The target is an ArnR1-like winged helix-turn-helix domain-containing protein from unclassified Nitrososphaerota.

Target sequence: MKDKKLKIHQEPNTKQIIHKKRQPKRIDLSIISRLLQSLYYNSGIKKTKIAIKCNLSYDKCVLYLNWLEMMELIERQKDEDGFETIVLSQRGSELYKRKLGDN

Starting nanobody, numbered sequentially along the chain: QVQLQESGGGLVQAGGSLRLSCAASGRVLMIIIAGWYRQAPGKEREFVATILNRRSINYADSVKGRFTISRDNAKNTVYLQMNSLKPEDTAVYYCAANFLEDGRITEYDDDYDYWGQGTQVTVSS

Predicted structure:
Amino acid sequence: MKDKKLKIHQEPNTKQIIHKKRQPKRIDLSIISRLLQSLYYNSGIKKTKIAIKCNLSYDKCVLYLNWLEMMELIERQKDEDGFETIVLSQRGSELYKRKLGDN
Amino acid sequence: QVQLQESGGGLVQAGGSLRLSCAASGRVLMIIIAGWYRQAPGKEREFVATILNRRSINYADSVKGRFTISRDNAKNTVYLQMNSLKPEDTAVYYCAANFLEDGRITEYDDDYDYWGQGTQVTVSS
Repeated sequence: MKDKKLKIHQEPNTKQIIHKKRQPKRIDLSIISRLLQSLYYNSGIKKTKIAIKCNLSYDKCVLYLNWLEMMELIERQKDEDGFETIVLSQRGSELYKRKLGDN
Repeated sequence: QVQLQESGGGLVQAGGSLRLSCAASGRVLMIIIAGWYRQAPGKEREFVATILNRRSINYADSVKGRFTISRDNAKNTVYLQMNSLKPEDTAVYYCAANFLEDGRITEYDDDYDYWGQGTQVTVSS
């Protein structure tokens, strides 16, 4: 029972707002939950390790990390050797604790 | 089921201010993207503002500098602060949004998934 959507003049396309980096076309909450959980308990890990821990292909992991960064749920850092590592932002940690957390 | 509820409309004199609120209810984890739109009698609905995150906010030219869109993620609420109101701002204001929802796959497309019922804003001379 969906209402007919109206045409909207001068509206920025939602894809235009979101399309700064490649990201998934569909967002699966189970994947989001696994990523946030992994990062909540394992701060500052590399993308390849995140993909393994979350049982994701590397490409899918990268797309979801791009989406999480755009939502300001993660931040990118570099370790002592210059490799990129990922941590939850304050907003990401709060989302996990309040809505998705262990218990 | 997710619902959007606008509030804060009313009658105000030109030059005045109003703050519209749009609260999401239901099993919403967070707002992905939201916007405000308006429709005056006999006119097509027009874009007012959108917000994705702190760095991706857009306004229609007619409201730039007078209106401010914002969001409160803890309350799943979107706001439109309207200052220096003019009679031509008179319209029904609608909020629209896409959400990250518990138990559902969320898609981006050209249209918002949810729209509110609208709140009347009337600006008198």

Every structure and outcome described here is computed, and none comes from a measurement.

Q: The binder's Ile32 rests on target Trp67 and Met71, and its Leu52 on target Ile17, Met70 and Met71. What do I32E and L52D do together?

A: They bring a predicted loss, so the starting sequence remains the working design. The variant cannot be placed reliably on the target. Burying carboxylates against this hydrophobic patch is probably costly, though neither substitution can be blamed alone.

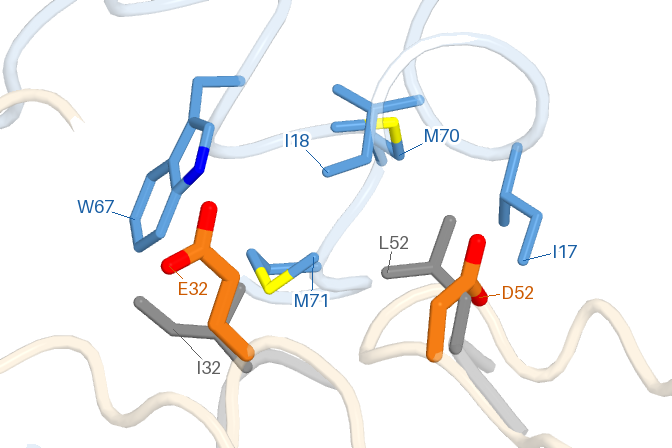
I32E and L52D overlaid on the earlier pose near target Trp67, Met70 and Met71, with old side chains gray, new ones orange and target residues blue. Dashes in these pictures mark polar contacts in a single prediction; the text counts only contacts that most of the models share.

Q: In CDR1, binder Leu29 touches the target's Leu29 and Lys99, while Ile32 meets target Trp67 and Met71. How does L29D with I32M fare?

A: The modelled interface deteriorates, and the pair is dropped. No dependable pose emerges. Methionine keeps position 32 hydrophobic, which makes the new charge at 29 a plausible but unproven cause.

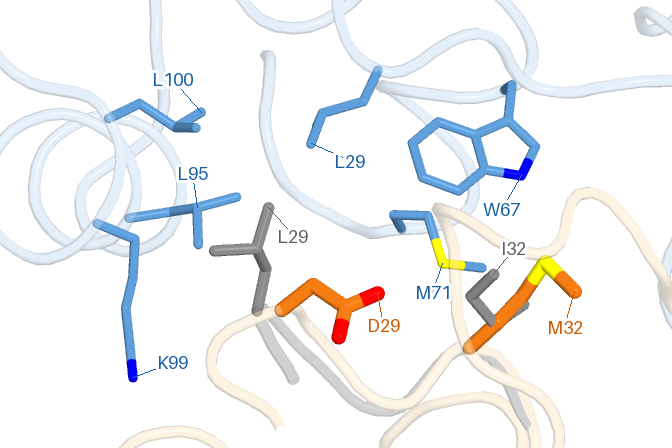
L29D and I32M superimposed on the earlier pose, with target Leu29, Trp67, Met71 and Lys99.

Q: Tyr108 in CDR3 lies against target Ile18 and Trp67 and hydrogen-bonds to the latter. What follows from Y108L?

A: A predicted gain follows, and Leu108 enters the working design. It contacts target Pro24, Lys25, Ile27 and Trp67 and forms a backbone hydrogen bond with Lys25. Binder Met30 also reaches target Leu73. The smaller, branched side chain may fit better between the target's loop and helix.

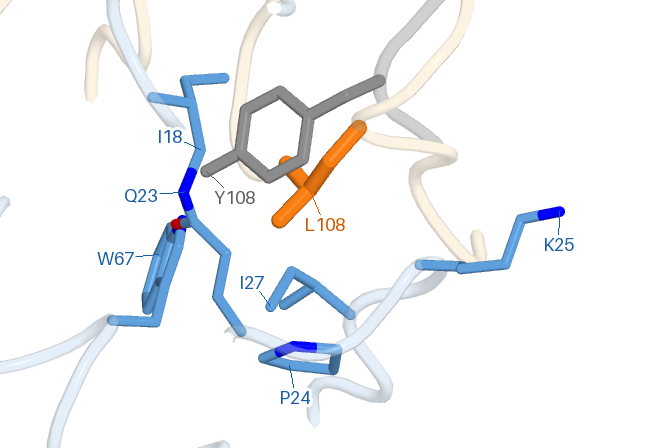
Y108L among target Ile18, Pro24, Lys25, Ile27 and Trp67.

Q: Also in CDR3, Glu101 only grazes target Leu29, and Thr106 pairs its backbone with that of target Ile27. What comes of E101L with T106M?

A: The prediction hardly changes, and neither is kept. The pose shifts, and Met106 retains the backbone bond while adding packing on target Ile27. Binder Asn58 meets target Asn13, but Leu101 stays marginal. The added contacts apparently bring no net benefit.

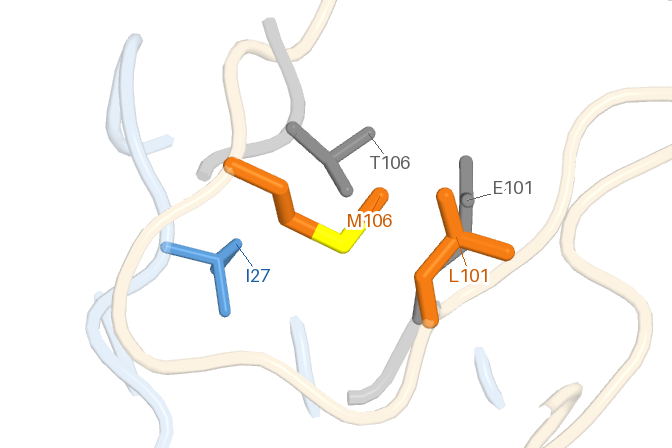
E101L and T106M, shown with target Ile27.

Q: In the working design, Tyr112 of CDR3 has no consistent partner on the target. Does removing its hydroxyl with Y112F matter?

A: The modelled interface holds level, and the working design stands. Phe112 brushes target Lys5, while binder Arg45 loses target Leu6. The hydroxyl seems to count for little in this setting.

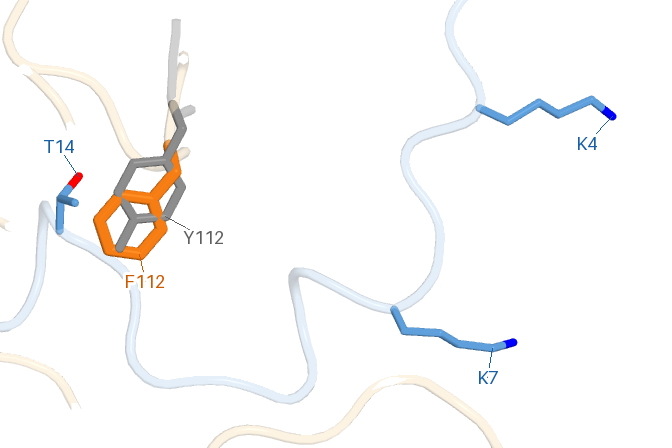
Y112F with target Lys4, Lys7 and Thr14.

Q: Binder Thr106 holds target Ile27 through a backbone hydrogen bond. What is the effect of T106L?

A: The result is a predicted loss, so threonine stays. The backbone bond survives, but the pose moves and binder Arg45 parts from target Leu6. The contacts do not clearly explain why this variant suffers when the one carrying Met106 does not.

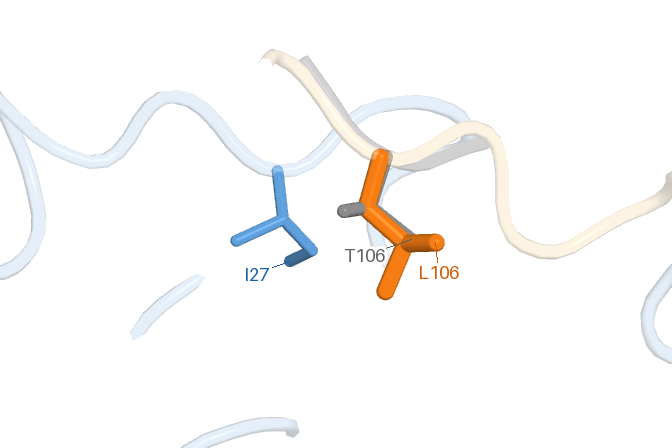
T106L beside target Ile27.

Q: Met30 in CDR1 sits on target Met71 and Leu73, and Leu52 in CDR2 on target Met70 and Met71. What happens with M30L and L52H?

A: The modelled interface deteriorates sharply, and both are discarded. Leu30 keeps only target Met71, while His52 touches target Thr14 and Met70. Binder Ile32 also loses Met71, although framework Tyr37 and Phe47 pick up target His9. Thinner hydrophobic cover around target Met71 is a likely cause, to which either substitution could contribute.

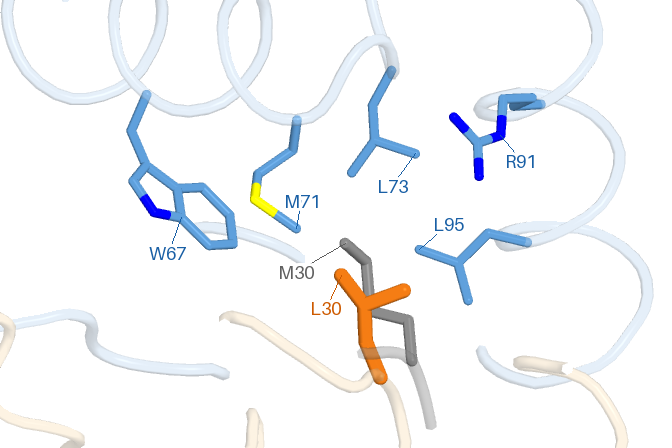
M30L with target Trp67, Met71, Leu73, Arg91 and Leu95.

Q: Asn53 in CDR2 hydrogen-bonds to the backbone of target Met70 and leans on Glu72. How does N53Y compare?

A: It gives a predicted loss, and asparagine is retained. Tyr53 spreads over target Met71, Glu72 and Arg91 but lacks the hydrogen bond. Binder Phe47 loses target Glu11, and binder Arg71 no longer sits close to the like-charged target Arg91. Broader packing seems a poor exchange for a well-placed amide.

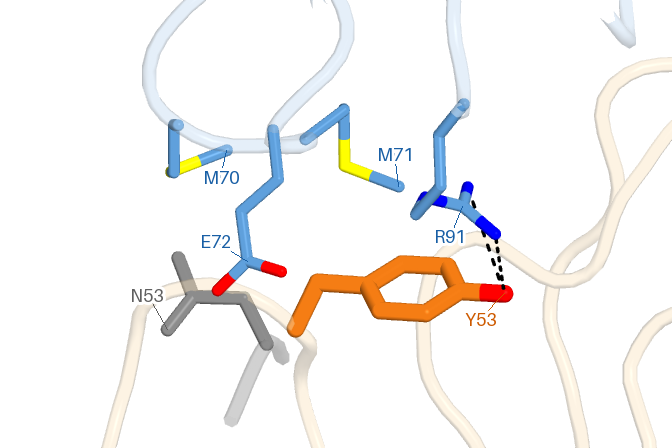
N53Y near target Met70, Met71, Glu72 and Arg91.

Q: Asp109 in CDR3 makes only glancing contact with target Lys15, and binder Tyr112 has no regular partner. What do D109N and Y112F do in combination?

A: The modelled interface improves, and both join the working design. Phe112 settles on target Ile8, which Asn109 lightly touches, and binder Arg54 adds packing on target Glu72. Since Y112F alone is neutral, the gain appears to need D109N, by itself or in partnership. Removing the charge may help the loop sit against Ile8.

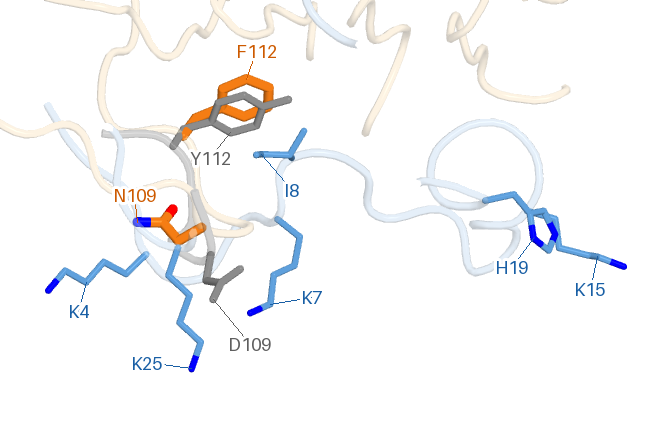
D109N and Y112F with target Lys7, Ile8 and Lys15.

Q: Binder Leu108 now packs against target Lys25, Ile27 and Trp67, with a backbone bond to Lys25. What does the reversal L108Y do in this background?

A: A predicted loss results, so leucine stays. Tyr108 keeps the backbone bond, packs against target Ile18 and Trp67 and hydrogen-bonds to Trp67, but gives up packing on Lys25 and Ile27. Other contacts form elsewhere, while binder Ile105 loses target Asp28. Because both residues make the backbone bond, leucine's advantage probably lies in side-chain fit.

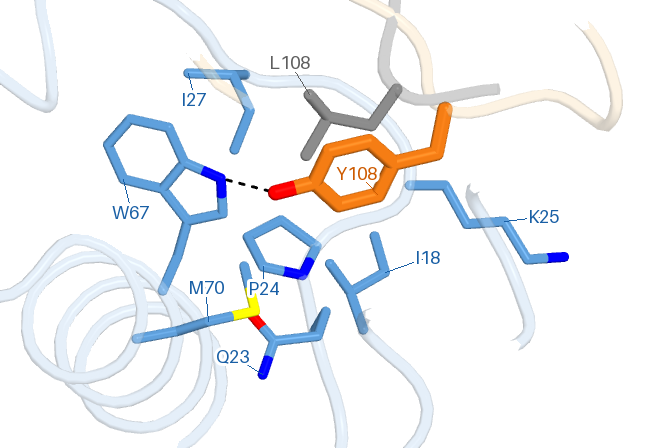
L108Y among target Ile18, Lys25, Ile27 and Trp67.

Q: Binder Thr106, backbone-bonded to target Ile27, has nearly the shape of valine. How does T106V turn out?

A: The modelled interface deteriorates, and valine is set aside. Val106 has no persistent target contact, and binder Arg54 loses its packing on target Glu72. Threonine may support the local loop shape better, although the earlier Met106 variant suggests that a hydroxyl is not essential.

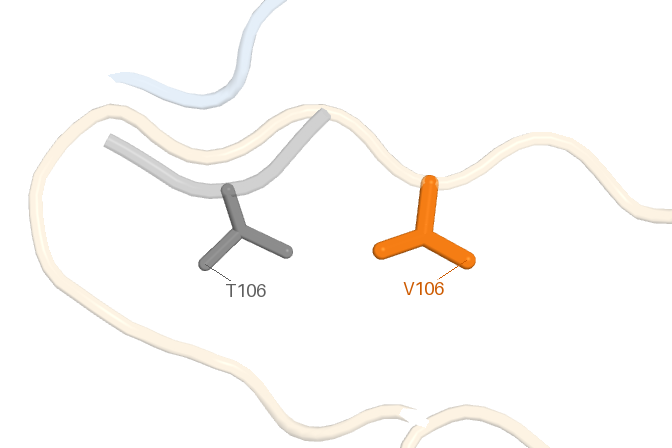
T106V with the old binder overlaid on the new pose and no target residue near enough to draw.

Q: Asp110 in CDR3 shares a backbone hydrogen bond with target Ile8. What does D110V change?

A: There is no clear predicted gain or loss, and aspartate remains. Val110 makes no lasting contact, and the pose shifts. Binder Phe47 and Leu108 reach target Gln10 and Gln23 respectively, while target Arg91 loses binder Asn73 and lies near the like-charged binder Arg54. These changes may roughly cancel.

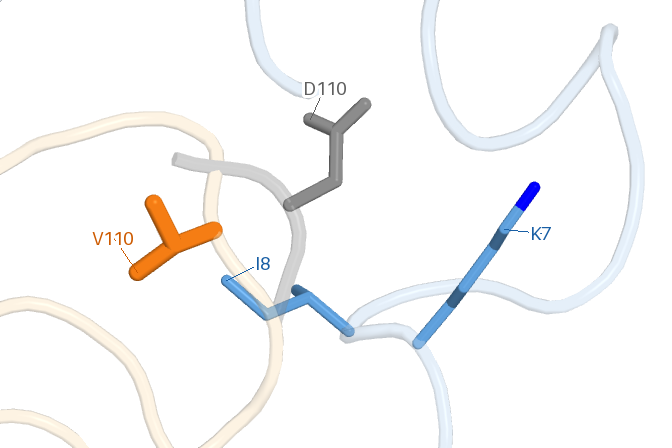
D110V with target Lys7 and Ile8.

Q: Arg54 in CDR2 engages target Glu72 through a salt bridge, packing and a backbone hydrogen bond. What about R54K?

A: The modelled interface fares about the same, so arginine stays. Lys54 preserves the backbone bond and packing without the salt bridge, which suggests that the bridge itself contributes little.

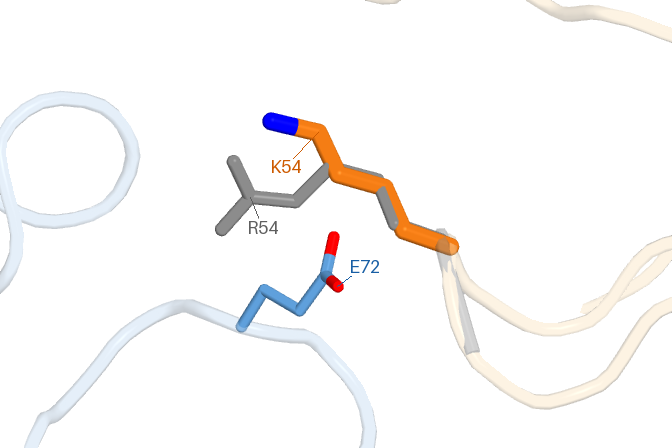
R54K next to target Glu72.

Q: Binder Asn53 bonds to the backbone of target Met70 and touches Glu72, while Glu107 in CDR3 lies along target Arg26. What is the result of N53L with E107Y?

A: The predicted loss is large, and neither is carried forward. Tyr107 still contacts target Arg26, whereas Leu53 touches target Met71 and Glu72 without the hydrogen bond. Binder Met30, Leu52 and Arg54 each lose some packing. The missing amide would fit the N53Y result, but E107Y may share responsibility.

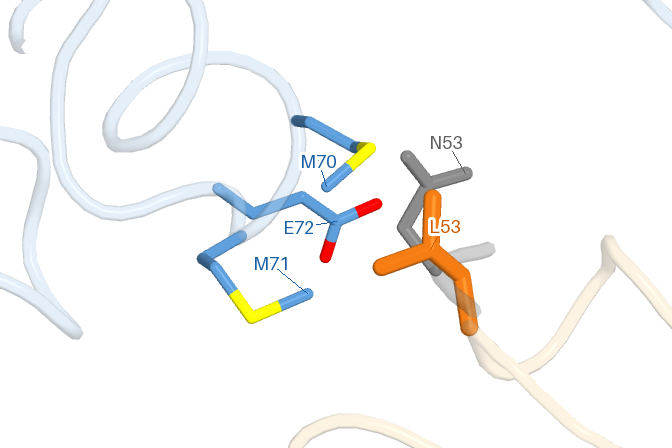
N53L near target Met70, Met71 and Glu72.

Q: Asp111 in CDR3 forms a salt bridge with target Lys7. What happens when D111E lengthens the side chain?

A: The modelled interface improves, and Glu111 becomes part of the working design. It packs against target Lys5 and Lys7 in place of the old bridge, and binder Asp113 gains a salt bridge with Lys5. The extra methylene plausibly lets this acidic stretch lie more comfortably along the target's lysine-rich segment.

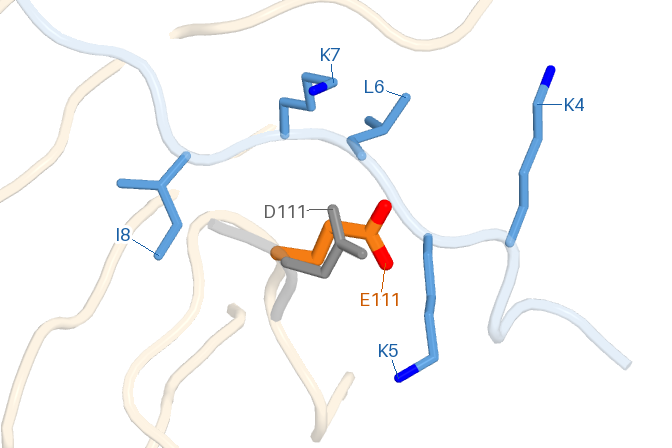
D111E alongside target Lys4 through Ile8.

Q: Binder Asn53 and Thr106 hydrogen-bond to the backbones of target Met70 and Ile27 respectively. How do N53F and T106Q perform together?

A: The modelled interface deteriorates markedly, leaving the working design unchanged. Gln106 keeps its backbone bond, but Phe53 offers only packing on target Met70 and Met71. Binder Arg54 loses its backbone bond to target Glu72, and Glu111 its packing on target Lys7. Disturbed CDR2 hydrogen bonding is a likely contributor, though the substitutions cannot be separated.

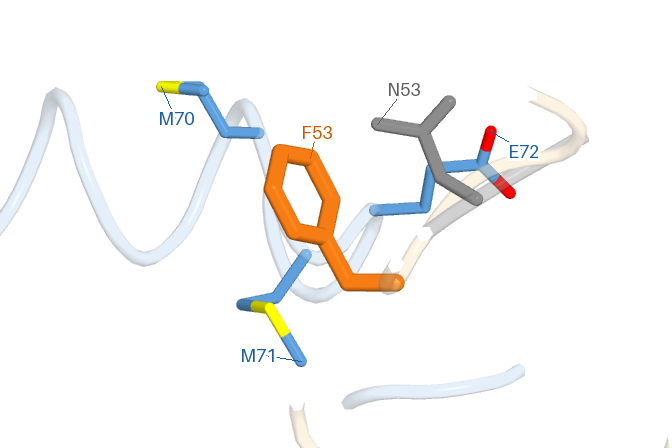
N53F with target Met70, Met71 and Glu72.

Q: Binder Asn53 bonds to target Met70, and both it and Arg54 contact target Glu72. What if N53K and R54N move the positive charge along by one position?

A: A large predicted loss follows, and the pair is rejected. Lys53 merely rests on target Glu72, Asn54 finds no stable partner, and binder Glu111 loses its packing on target Lys7. An amide and a positive charge are still present, so their exact placement appears to matter.

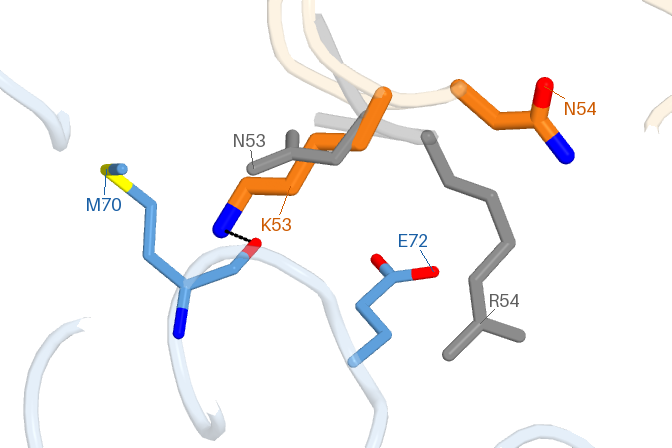
N53K and R54N with target Met70 and Glu72.

The best design overall carries Y108L, D109N, D111E and Y112F, all in CDR3. It shows a large predicted gain over the start, and its interface is modelled with moderate confidence.

Its sequence: QVQLQESGGGLVQAGGSLRLSCAASGRVLMIIIAGWYRQAPGKEREFVATILNRRSINYADSVKGRFTISRDNAKNTVYLQMNSLKPEDTAVYYCAANFLEDGRITELNDEFDYWGQGTQVTVSS

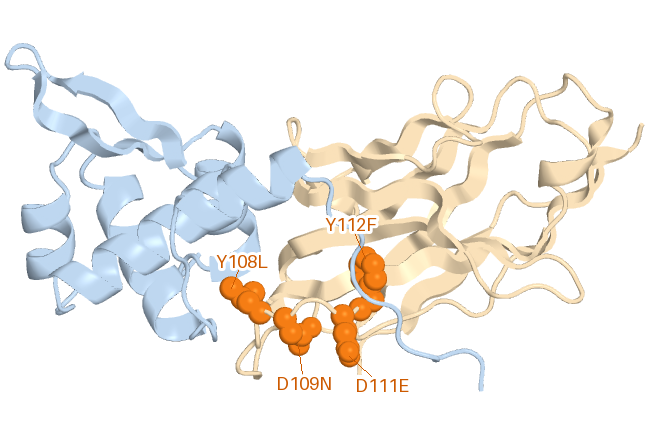
The whole final complex, with the target pale blue, the binder pale orange and the side chains that differ from the start as orange spheres.

The predictions favor a binder that covers the target's helical patch of Trp67, Met70 and Met71 with hydrophobic side chains, here Met30, Ile32 and Leu52, while binder Leu29 and Leu100 cover target Leu29. At the edge of the patch they favor Asn53, which hydrogen-bonds to the backbone of target Met70, followed by arginine or lysine at 54 against target Glu72.

In CDR3, they favor threonine at 106, backbone-paired with target Ile27, and leucine over tyrosine at 108, against target Lys25, Ile27 and Trp67. The target's segment from Lys5 to Ile8 calls for mixed chemistry. The binder's acidic Asp110, Glu111 and Asp113 meet its lysines, although position 110 tolerates valine. Framework Tyr37, Arg45 and Trp115 surround target Leu6, while Ile33 and Phe112, the latter accompanied by Asn109, cover target Ile8.

The predictions argue against replacing binder Asn53, since every variant lacking it loses ground, and against leucine or valine at 106. On the evidence of paired substitutions only, they also discourage charged or polar residues at binder positions 29, 32 and 52.